Target, an FCP1 homology domain-containing protein: MSQQVIFVDIDDTMVRSVGVKRIPMPAVISEVRRLKASGATLYLWSSGGAEYCRNTAAELGITECFDGFLPKPTTYIDDQPIHEWRFCKHLYPSQATDA

Starting antibody Fv: VH: QVQLVQSGAEVKKPGASVKVSCKASGYTFTDYAMHWVRQAPGQGLEWVGWIIPQIGGTFYAQKFRGRVTMTRDTSISTAYMELSRLRSDDTAVYYCARDDLNSVTFSLDYWGRGTLVTVSS VL: QAVLTQPPSVSGAPGQRVTISCTGSSSNFVNIEGVHWYQQLPGTAPKLLIYGDDERPSGVPDRFSGSKSGTSASLAITGLQAEDEADYYCQSFVLALSAAVFGGGTQLTVL

Predicted starting complex, target first:
């Protein structure tokens, strides 16, 4: 059985903005904890960069859930575009329980 | 001229509920969140919770979860805090205080004068 | 549970400098939401004195200043005046709980 490898976004995923304030999204944060407990490999990624990822995970108390912290790529080099990857699925934050 | 005008003092018996109002003027009500902070006699400040008037979203301190409800009426620029199942240790001055949604800081830049709630038998 | 620790009291003579400390956890202090300070004169509502660690609102004299390093924040008052006799509270924010946290307060006595 292949291990789940899941990339989780920060903005509009684990937090949302009202004005410039960041508001936690508890349902997504809870699913991150559940997925880690079930043995998934989790990466946090953001266009804000790896340090923003580490700091936000610490502020949310979930640093230990993640196996890595990454910037989102501006370019990826692959022989197939992501929408053609057979075994990768996209979930909106409201669908986090489907992971 | 920013104003936060709070409702008058209340005397309540244990087990009752109280609803405190905070009417805002002099600024765009929906540009600011509203926090509620209480202070028992001779004690420090204790945060109760906050409401985001744009969406009606609320967040409460763990201690008050299940007993506090915060609401707003954007048509009259008024925020409300209702505390139920009152106990004598709920005796305090209850402040409303605003928080600029266009600031990341969660700082409380203007405060109402407070509403004394006294809970006694 | 997030806790901000302040000394219960400090004192100083007119014209002197005093500092008030506020100590919390790294997650409460290593964030963009910052640490804020409030002055509460006897019988009045609190007033924002410092926000975002070190910013002064309009109308607050520059003899009040704030700083933060690691898990500790500090309010400094120079040129101490009798009117500075008040209670001072620090406040931070805990993102995970979407919650503000106040320190226990510090009573400043001016000689």
């Amino acid at each position: 059985m292949s291990q789940q490898v899941i990339f989780v976004d920060i903005d509009d995923t684990m937090v949302r903005s009202v004005g410039v304030k960041r508001i936690p999204m508890p349902a997504v944060i809870s699913e991150v904890r559940r997925l880690k407990a079930s043995g998934a490999t989790l990466y946090l990624w953001s266009s804000g960069g790896a340090e923003y990822c580490r700091n936000t995970a610490a502020e949310l108390g979930i640093t230990e859930c993640f196996d890595g912290f990454l910037p989102k790529p501006t370019t990826y080099i692959d022989d197939q575009p992501i929408h053609e990857w057979r075994f990768c699925k996209h979930l909106y934050p409201s669908q986090a329980t489907d992971a | 001229q920013v104003q936060l005008v709070q409702s008058g003092a209340e005397v309540k018996k244990p087990g009752a509920s109280v609803k405190v109002s905070c009417k805002a003027s002099g600024y765009t009500f929906t540009d600011y969140a509203m926090h509620w902070v209480r202070q028992a006699p001779g004690q420090g400040l204790e945060w109760v919770g906050w409401i985001i008037p744009q969406i009606g979203g609320t967040f409460y301190a763990q201690k008050f979860r299940g007993r506090v409800t915060m609401t707003r009426d954007t048509s009259i620029s008024t925020a409300y805090m209702e505390l139920s199942r009152l106990r004598s240790d709920d005796t305090a001055v209850y402040y409303c205080a605003r928080d600029d949604l266009n600031s990341v800081t969660f700082s409380l830049d203007y405060w109402g004068r407070g509403t004394l709630v006294t809970v006694s038998s | 549970q997030a806790v901000l620790t302040q000394p219960p009291s400090v004192s100083g003579a007119p014209g002197q400098r005093v500092t008030i400390s506020c100590t919390g956890s790294s997650s409460n202090f290593v964030n963009i939401e910052g640490v804020h300070w409030y002055q509460q004169l006897p019988g009045t509502a609190p007033k924002l004195l410092i926000y975002g660690d070190d910013e002064r609102p309009s109308g607050v004299p520059d003899r009040f200043s704030g700083s933060k390093s690691g898990t500790s924040a500090s309010l400094a008052i120079t040129g101490l005046q009798a009117e500075d006799e008040a209670d001072y509270y620090c406040q931070s924010f805990v993102l995970a709980l979407s919650a503000a946290v106040f320190g226990g307060g510090t009573q400043l006595t001016v000689l």

The site comprised the target's strands and loops from R16 to M25 and nearby helical residues, including P26, E59 and L60. Antibody residues carry H: or L: for heavy or light chain and are numbered sequentially along each; target residues have no prefix. Initially, CDR-H3 surrounded K21, CDR-H2 covered V18 and I23, and the light chain met R22, P24, E59 and L60. All structures and outcomes here were computed, not measured in an assay.

Step 1 made L:L95I in CDR-L3, where the leucine lay against R22, E59 and L60. Predicted affinity decreased. The isoleucine kept L60 but exchanged R22 and E59 for P24, and contacts shifted on both antibody chains. Branching nearer the backbone may have altered how the loop sat.

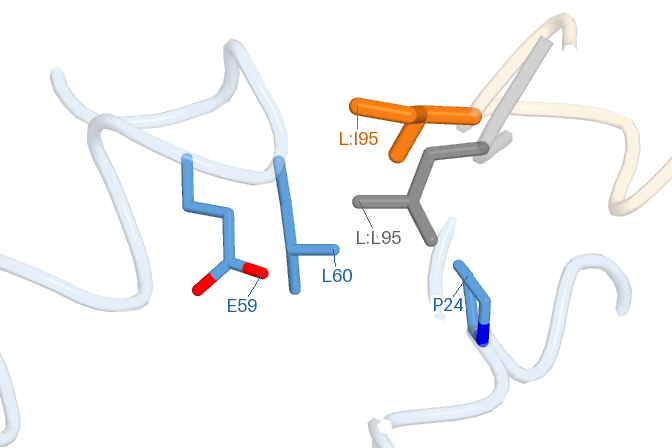
L:L95I near P24, E59 and L60, with the old binder laid onto the new pose, the old side chain gray, the new one orange and target residues blue. The close-ups each come from a single predicted structure, whose polar contacts are dashed; the description keeps to bonds found in a majority of the models.

Step 2 tried H:F106E/L:N31R/L:A96H on the starting design, at residues touching K21, E59 and L60, respectively. The variant was a poorer predicted binder. The glutamate and histidine kept those partners, the arginine only grazed E59, and CDR-L1 lost its packing and salt bridge with R22. Placing opposite charges near K21 and E59 was apparently insufficient, though no single mutation could be blamed.

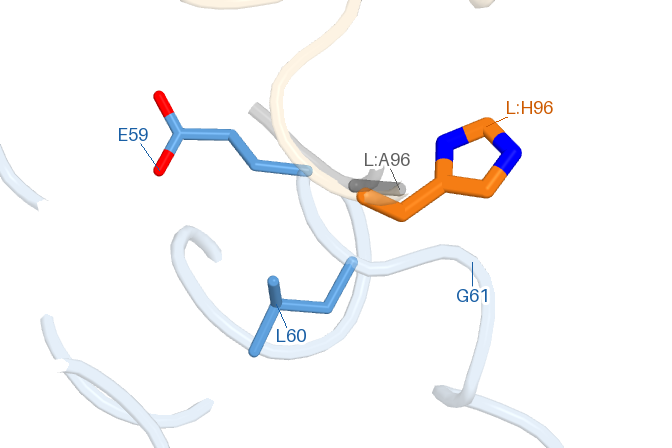
L:A96H beside E59, L60 and G61.

Step 3 combined H:F106Y/L:V35F/L:A96S. H:F106 rested against K21 and L:A96 against L60, while L:V35 had no consistent target partner. The modelled interface improved, and this became the incumbent, the design carried forward. The tyrosine stayed against K21, L:F35 remained off the target, and the serine brushed P26, I29, R33 and L60. Elsewhere, H:I55 gained R16, H:F59 gained P26, and the H:T105 backbone hydrogen-bonded to K21. The same R22 contacts were lost as in step 2, so they seemed dispensable. A better-seated heavy chain may explain the gain, which belonged to the mutations jointly.

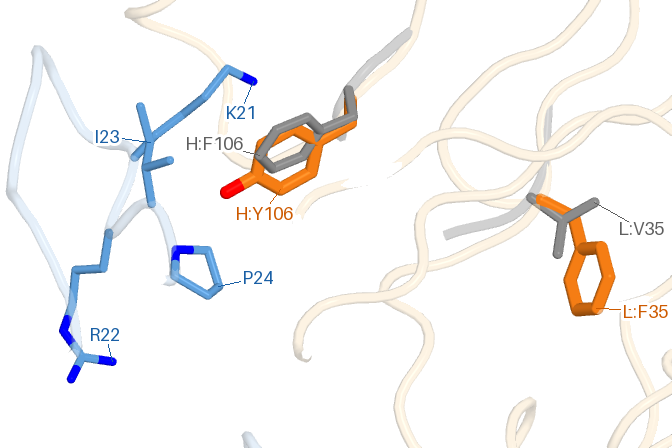
H:F106Y/L:V35F with K21 to P24, the old binder laid onto the new pose.

Step 4 introduced H:V104Y/L:S96W/L:L97I. The old contacts were all light: H:V104 with V20 and K21, L:S96 with the target's helices, and L:L97 with P26. Predicted affinity fell sharply, and the complex could not be modelled reliably. Tryptophan may have been too large for the serine's space, but its effect was not isolated.

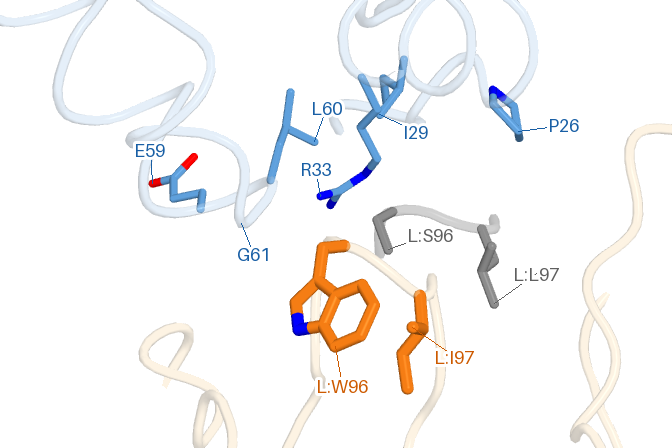
L:S96W/L:L97I near P26, I29, R33 and L60.

Step 5 repeated L:L95I on the incumbent, where the leucine now leaned on P24. The mutation was again expected to hurt. Isoleucine retained P24 and added L60, so lost contacts did not explain the result; its shape may have suited the loop less well.

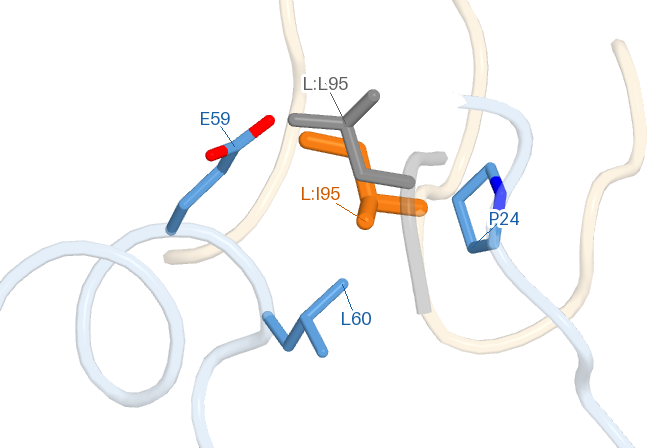
L:L95I beside P24, E59 and L60.

Step 6 made L:L97M, replacing a CDR-L3 leucine that skimmed P26. The modelled interface deteriorated greatly. Methionine skimmed P26 too, leaving the drop unexplained by contacts.

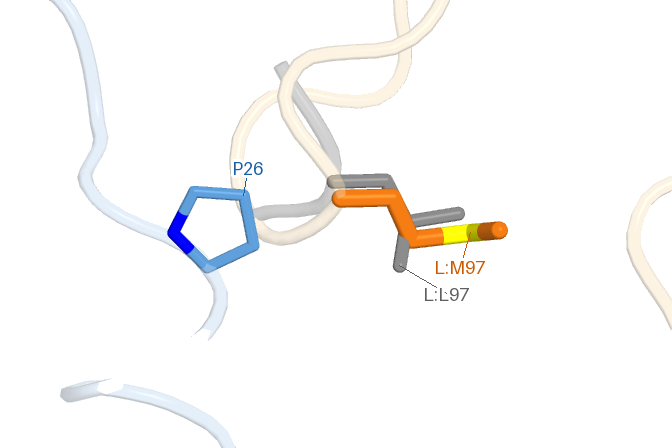
L:L97M next to P26.

Step 7 tested H:F59Y/H:S103D/L:L95H. H:F59 lay across I23, M25 and P26, the H:S103 backbone hydrogen-bonded to K21, and L:L95 met P24. This was a much poorer predicted binder, with no dependable placement on the target. Added polarity at hydrophobic contacts was one possible cause, and a disturbed CDR-H3 another.

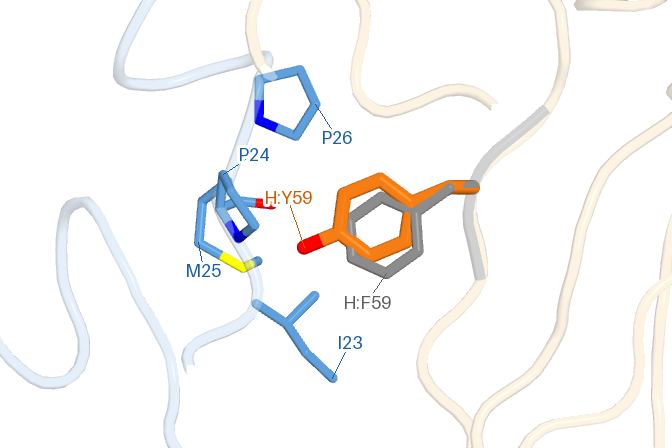
H:F59Y with I23 to P26, the variant laid onto the earlier pose.

Step 8 applied H:F59R/H:S103T/L:S98Y, changing the same heavy-chain residues and a serine that hydrogen-bonded to the P24 backbone and touched P26. Predicted affinity decreased steeply. No trustworthy complex emerged. Arginine probably suited the nonpolar patch poorly, and tyrosine was unlikely to reproduce serine's close approach to the backbone, though neither was tested alone.

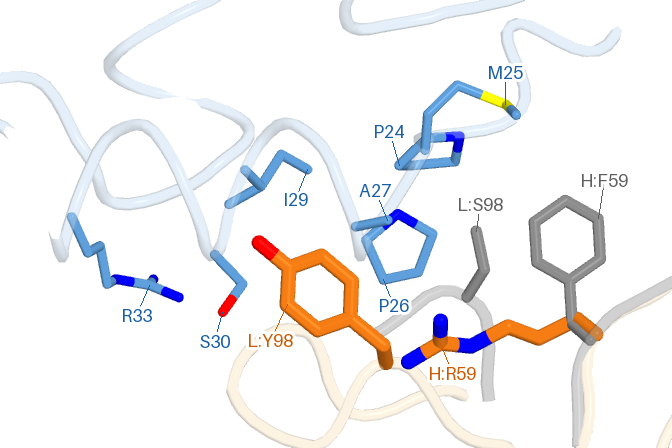
L:S98Y/H:F59R near P24, M25, P26 and I29, the variant laid onto the earlier pose.

Step 9 made H:Y106E alone, replacing the ring beside K21. It was expected to hurt severely, and the binding geometry became uncertain. With step 2, this suggested that the position needed an aromatic surface along the lysine's hydrocarbon stem. H:D99 already supplied a countercharge, so another carboxylate may have brought repulsion and a desolvation cost.

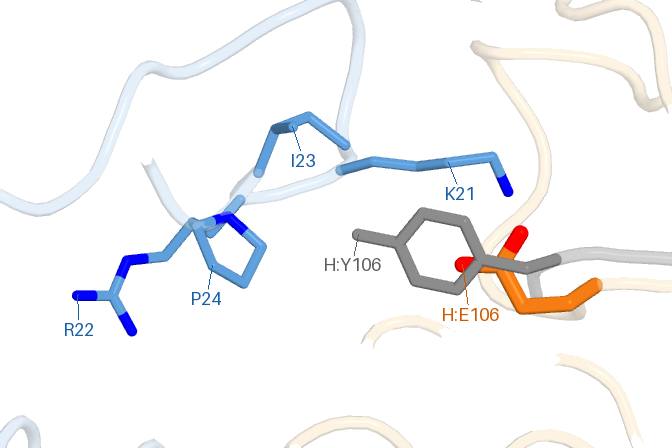
H:Y106E beside K21, R22, I23 and P24.

Step 10 introduced H:G57M in CDR-H2, where glycine had no lasting target contact. Predicted affinity increased, and the variant became the incumbent. Methionine reached R16 and M25, while L:N31 picked up L60. The flexible, nonpolar side chain probably filled vacant space between the arginine's stem and the target's methionine.

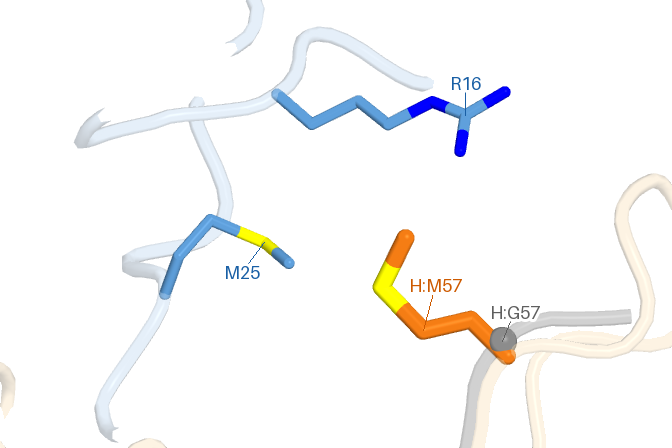
H:G57M with R16 and M25.

Step 11 tried H:V104E/L:N31V/L:V94L. H:V104 grazed V20 and K21, L:N31 touched L60 and hydrogen-bonded to the backbone of A58 and E59, and L:V94 had no regular partner. Predicted affinity was essentially unchanged, and the incumbent stayed. The glutamate remained peripheral, L:L94 stayed off the target, and L:V31 only brushed E59, L60 and G61. The asparagine's hydrogen bonds apparently added little, unless the other mutations compensated.

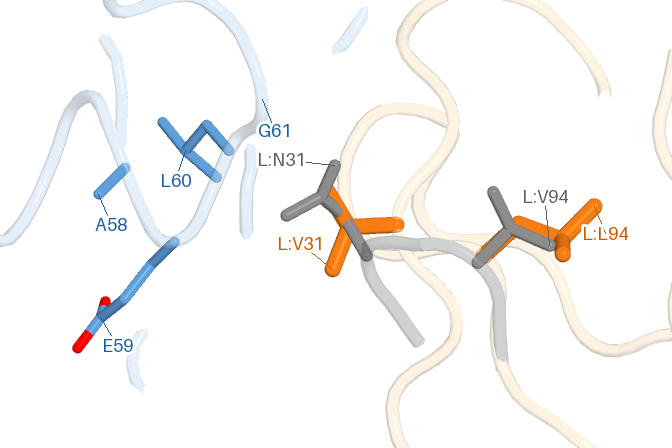
L:N31V/L:V94L near A58 to G61.

Step 12 combined H:I55W/H:M57Y/L:S98M. Both heavy-chain residues met R16, H:M57 also met M25, and L:S98 engaged the P24 backbone and P26. The result was a far poorer predicted binder. Tryptophan added V18, but tyrosine left R16 and M25 for P26. L:M98 touched P24 without the hydrogen bond, and L:N31 lost its hold on A58 to L60. The larger side chains may have displaced well-fitted contacts.

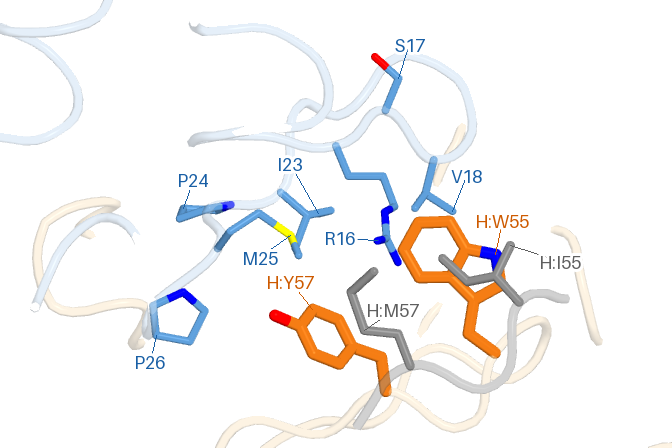
H:M57Y/H:I55W among R16, V18, M25 and P26.

Step 13 made H:P53I at a CDR-H2 proline with no stable target contact. The modelled interface was about as good as before, and the mutation was not kept. Isoleucine also stayed clear of the target. H:Y106 gained a hydrogen bond to the R22 backbone while L:N31 lost its bond to E59, changes that may have cancelled.

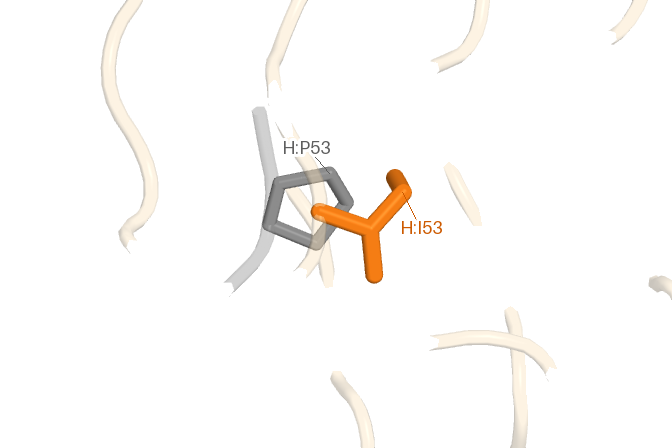
H:P53I, with no target residue close enough to draw.

Step 14 tested L:N31V/L:L95I/L:L97E, at residues contacting A58 to L60, P24 and, faintly, P26. Predicted affinity held roughly level, leaving the incumbent in place. Valine again made only glancing contacts, isoleucine met P24 and L60, and glutamate skimmed P26. Since L:L95I alone had been expected to hurt, the accompanying mutations or the newer background may have offset it.

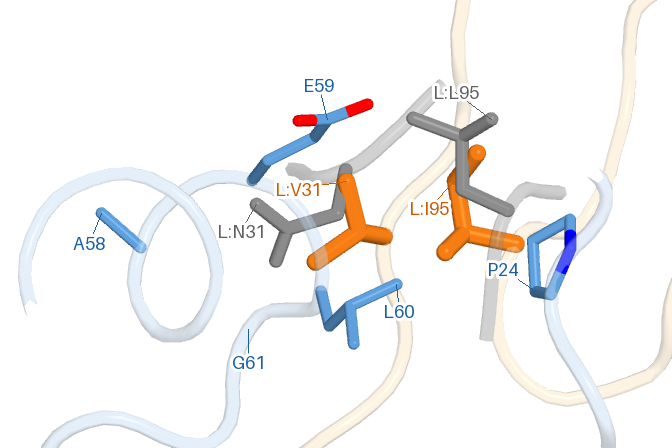
L:N31V/L:L95I with P24 and A58 to G61.

Step 15 applied H:I52V/H:Q54R/H:L101R. H:I52 sat against I23, H:Q54 grazed V18, and H:L101 touched V18 and K21 while pairing its backbone with that of V20. The modelled interface deteriorated badly, leaving no credible bound arrangement. Plausibly, the mutations removed hydrophobic packing and brought positive charge toward a surface already bearing R16 and K21.

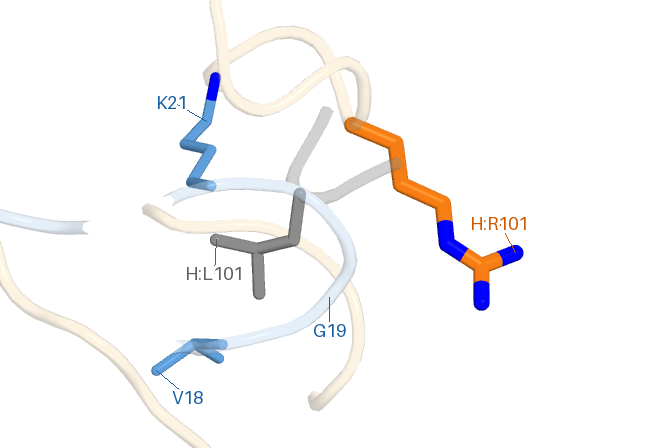
H:L101R near V18, G19 and K21, the variant laid onto the earlier pose.

Step 16 made L:N28P in CDR-L1, where asparagine had no persistent target partner. It was expected to make little difference and was not adopted. Proline just reached G61, probably too marginal a contact to matter.

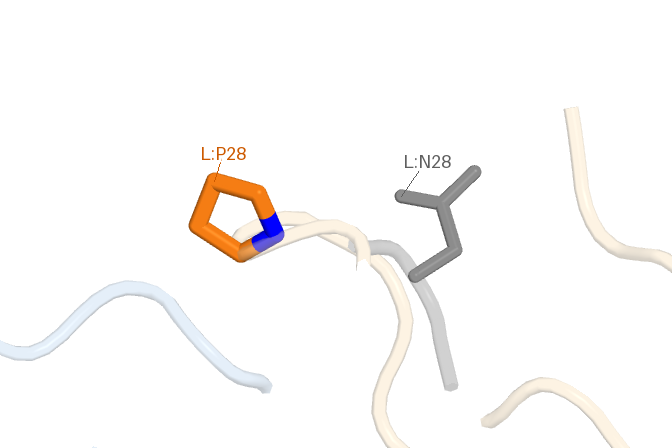
L:N28P, the old binder laid onto the new pose, with no target residue near enough to draw.

Step 17 introduced H:I55F/H:D100K/H:Y106F. H:I55 touched R16, the H:D100 backbone hydrogen-bonded to K21, and H:Y106 lay alongside that lysine. Predicted affinity decreased. Those contacts all survived, and others appeared, including H:F55 with V18, so the contacts offered no clear explanation. Reversing a charge near K21 or removing the tyrosine hydroxyl may have contributed.

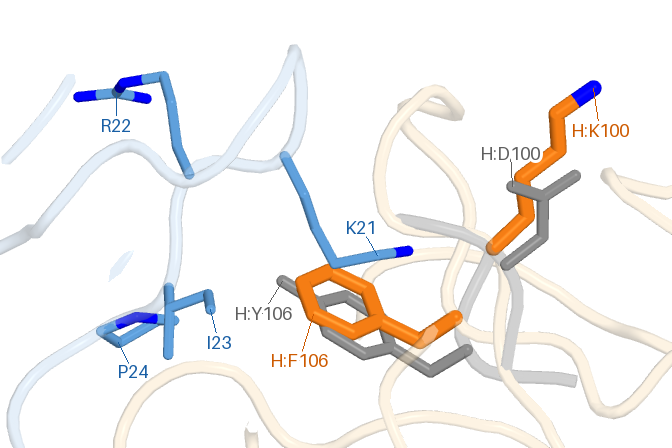
H:Y106F/H:D100K beside K21 to P24.

The best design was the incumbent from step 10, carrying H:G57M/H:F106Y/L:V35F/L:A96S. It was a far better predicted binder than the start, with a confidently modelled interface.

Final Fv: VH: QVQLVQSGAEVKKPGASVKVSCKASGYTFTDYAMHWVRQAPGQGLEWVGWIIPQIGMTFYAQKFRGRVTMTRDTSISTAYMELSRLRSDDTAVYYCARDDLNSVTYSLDYWGRGTLVTVSS VL: QAVLTQPPSVSGAPGQRVTISCTGSSSNFVNIEGFHWYQQLPGTAPKLLIYGDDERPSGVPDRFSGSKSGTSASLAITGLQAEDEADYYCQSFVLSLSAAVFGGGTQLTVL

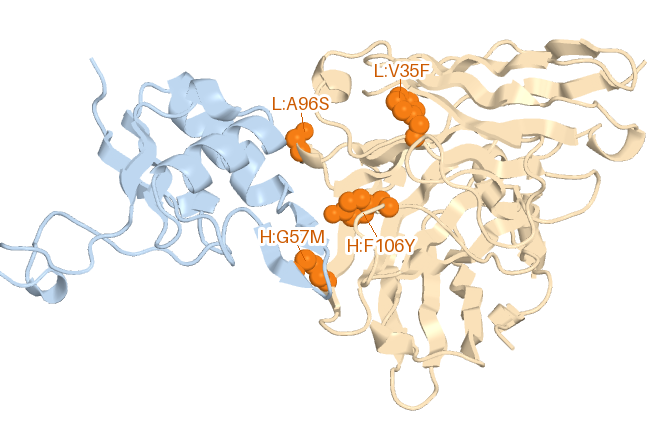
The whole final complex, with the target pale blue, the binder pale orange and side chains that differ from the start as orange spheres.

The predictions favored a CDR-H3 built around K21: a salt bridge from H:D99, backbone hydrogen bonds from H:D100, H:S103 and H:T105, nonpolar packing from H:L101, and an aromatic ring at H:106. Alongside it, they favored a hydrophobic CDR-H2, with H:W50, H:I52 and H:F59 over I23, H:I55 against R16, and a flexible methionine at H:57 spanning R16 and M25. That methionine was the only gain traced to a single mutation. In CDR-L3, they supported keeping leucine at L:95 against P24, a small residue at L:96, and serine at L:98 to bond with the P24 backbone. CDR-L1 contacts appeared more negotiable.

The clearest things to avoid were glutamate at H:106, methionine at L:97 and, on its own, isoleucine at L:95. Less certainly, because the mutations came in groups, the predictions also disfavored positive charge near K21, more polar replacements for H:F59, and bulky side chains at L:96 or L:98.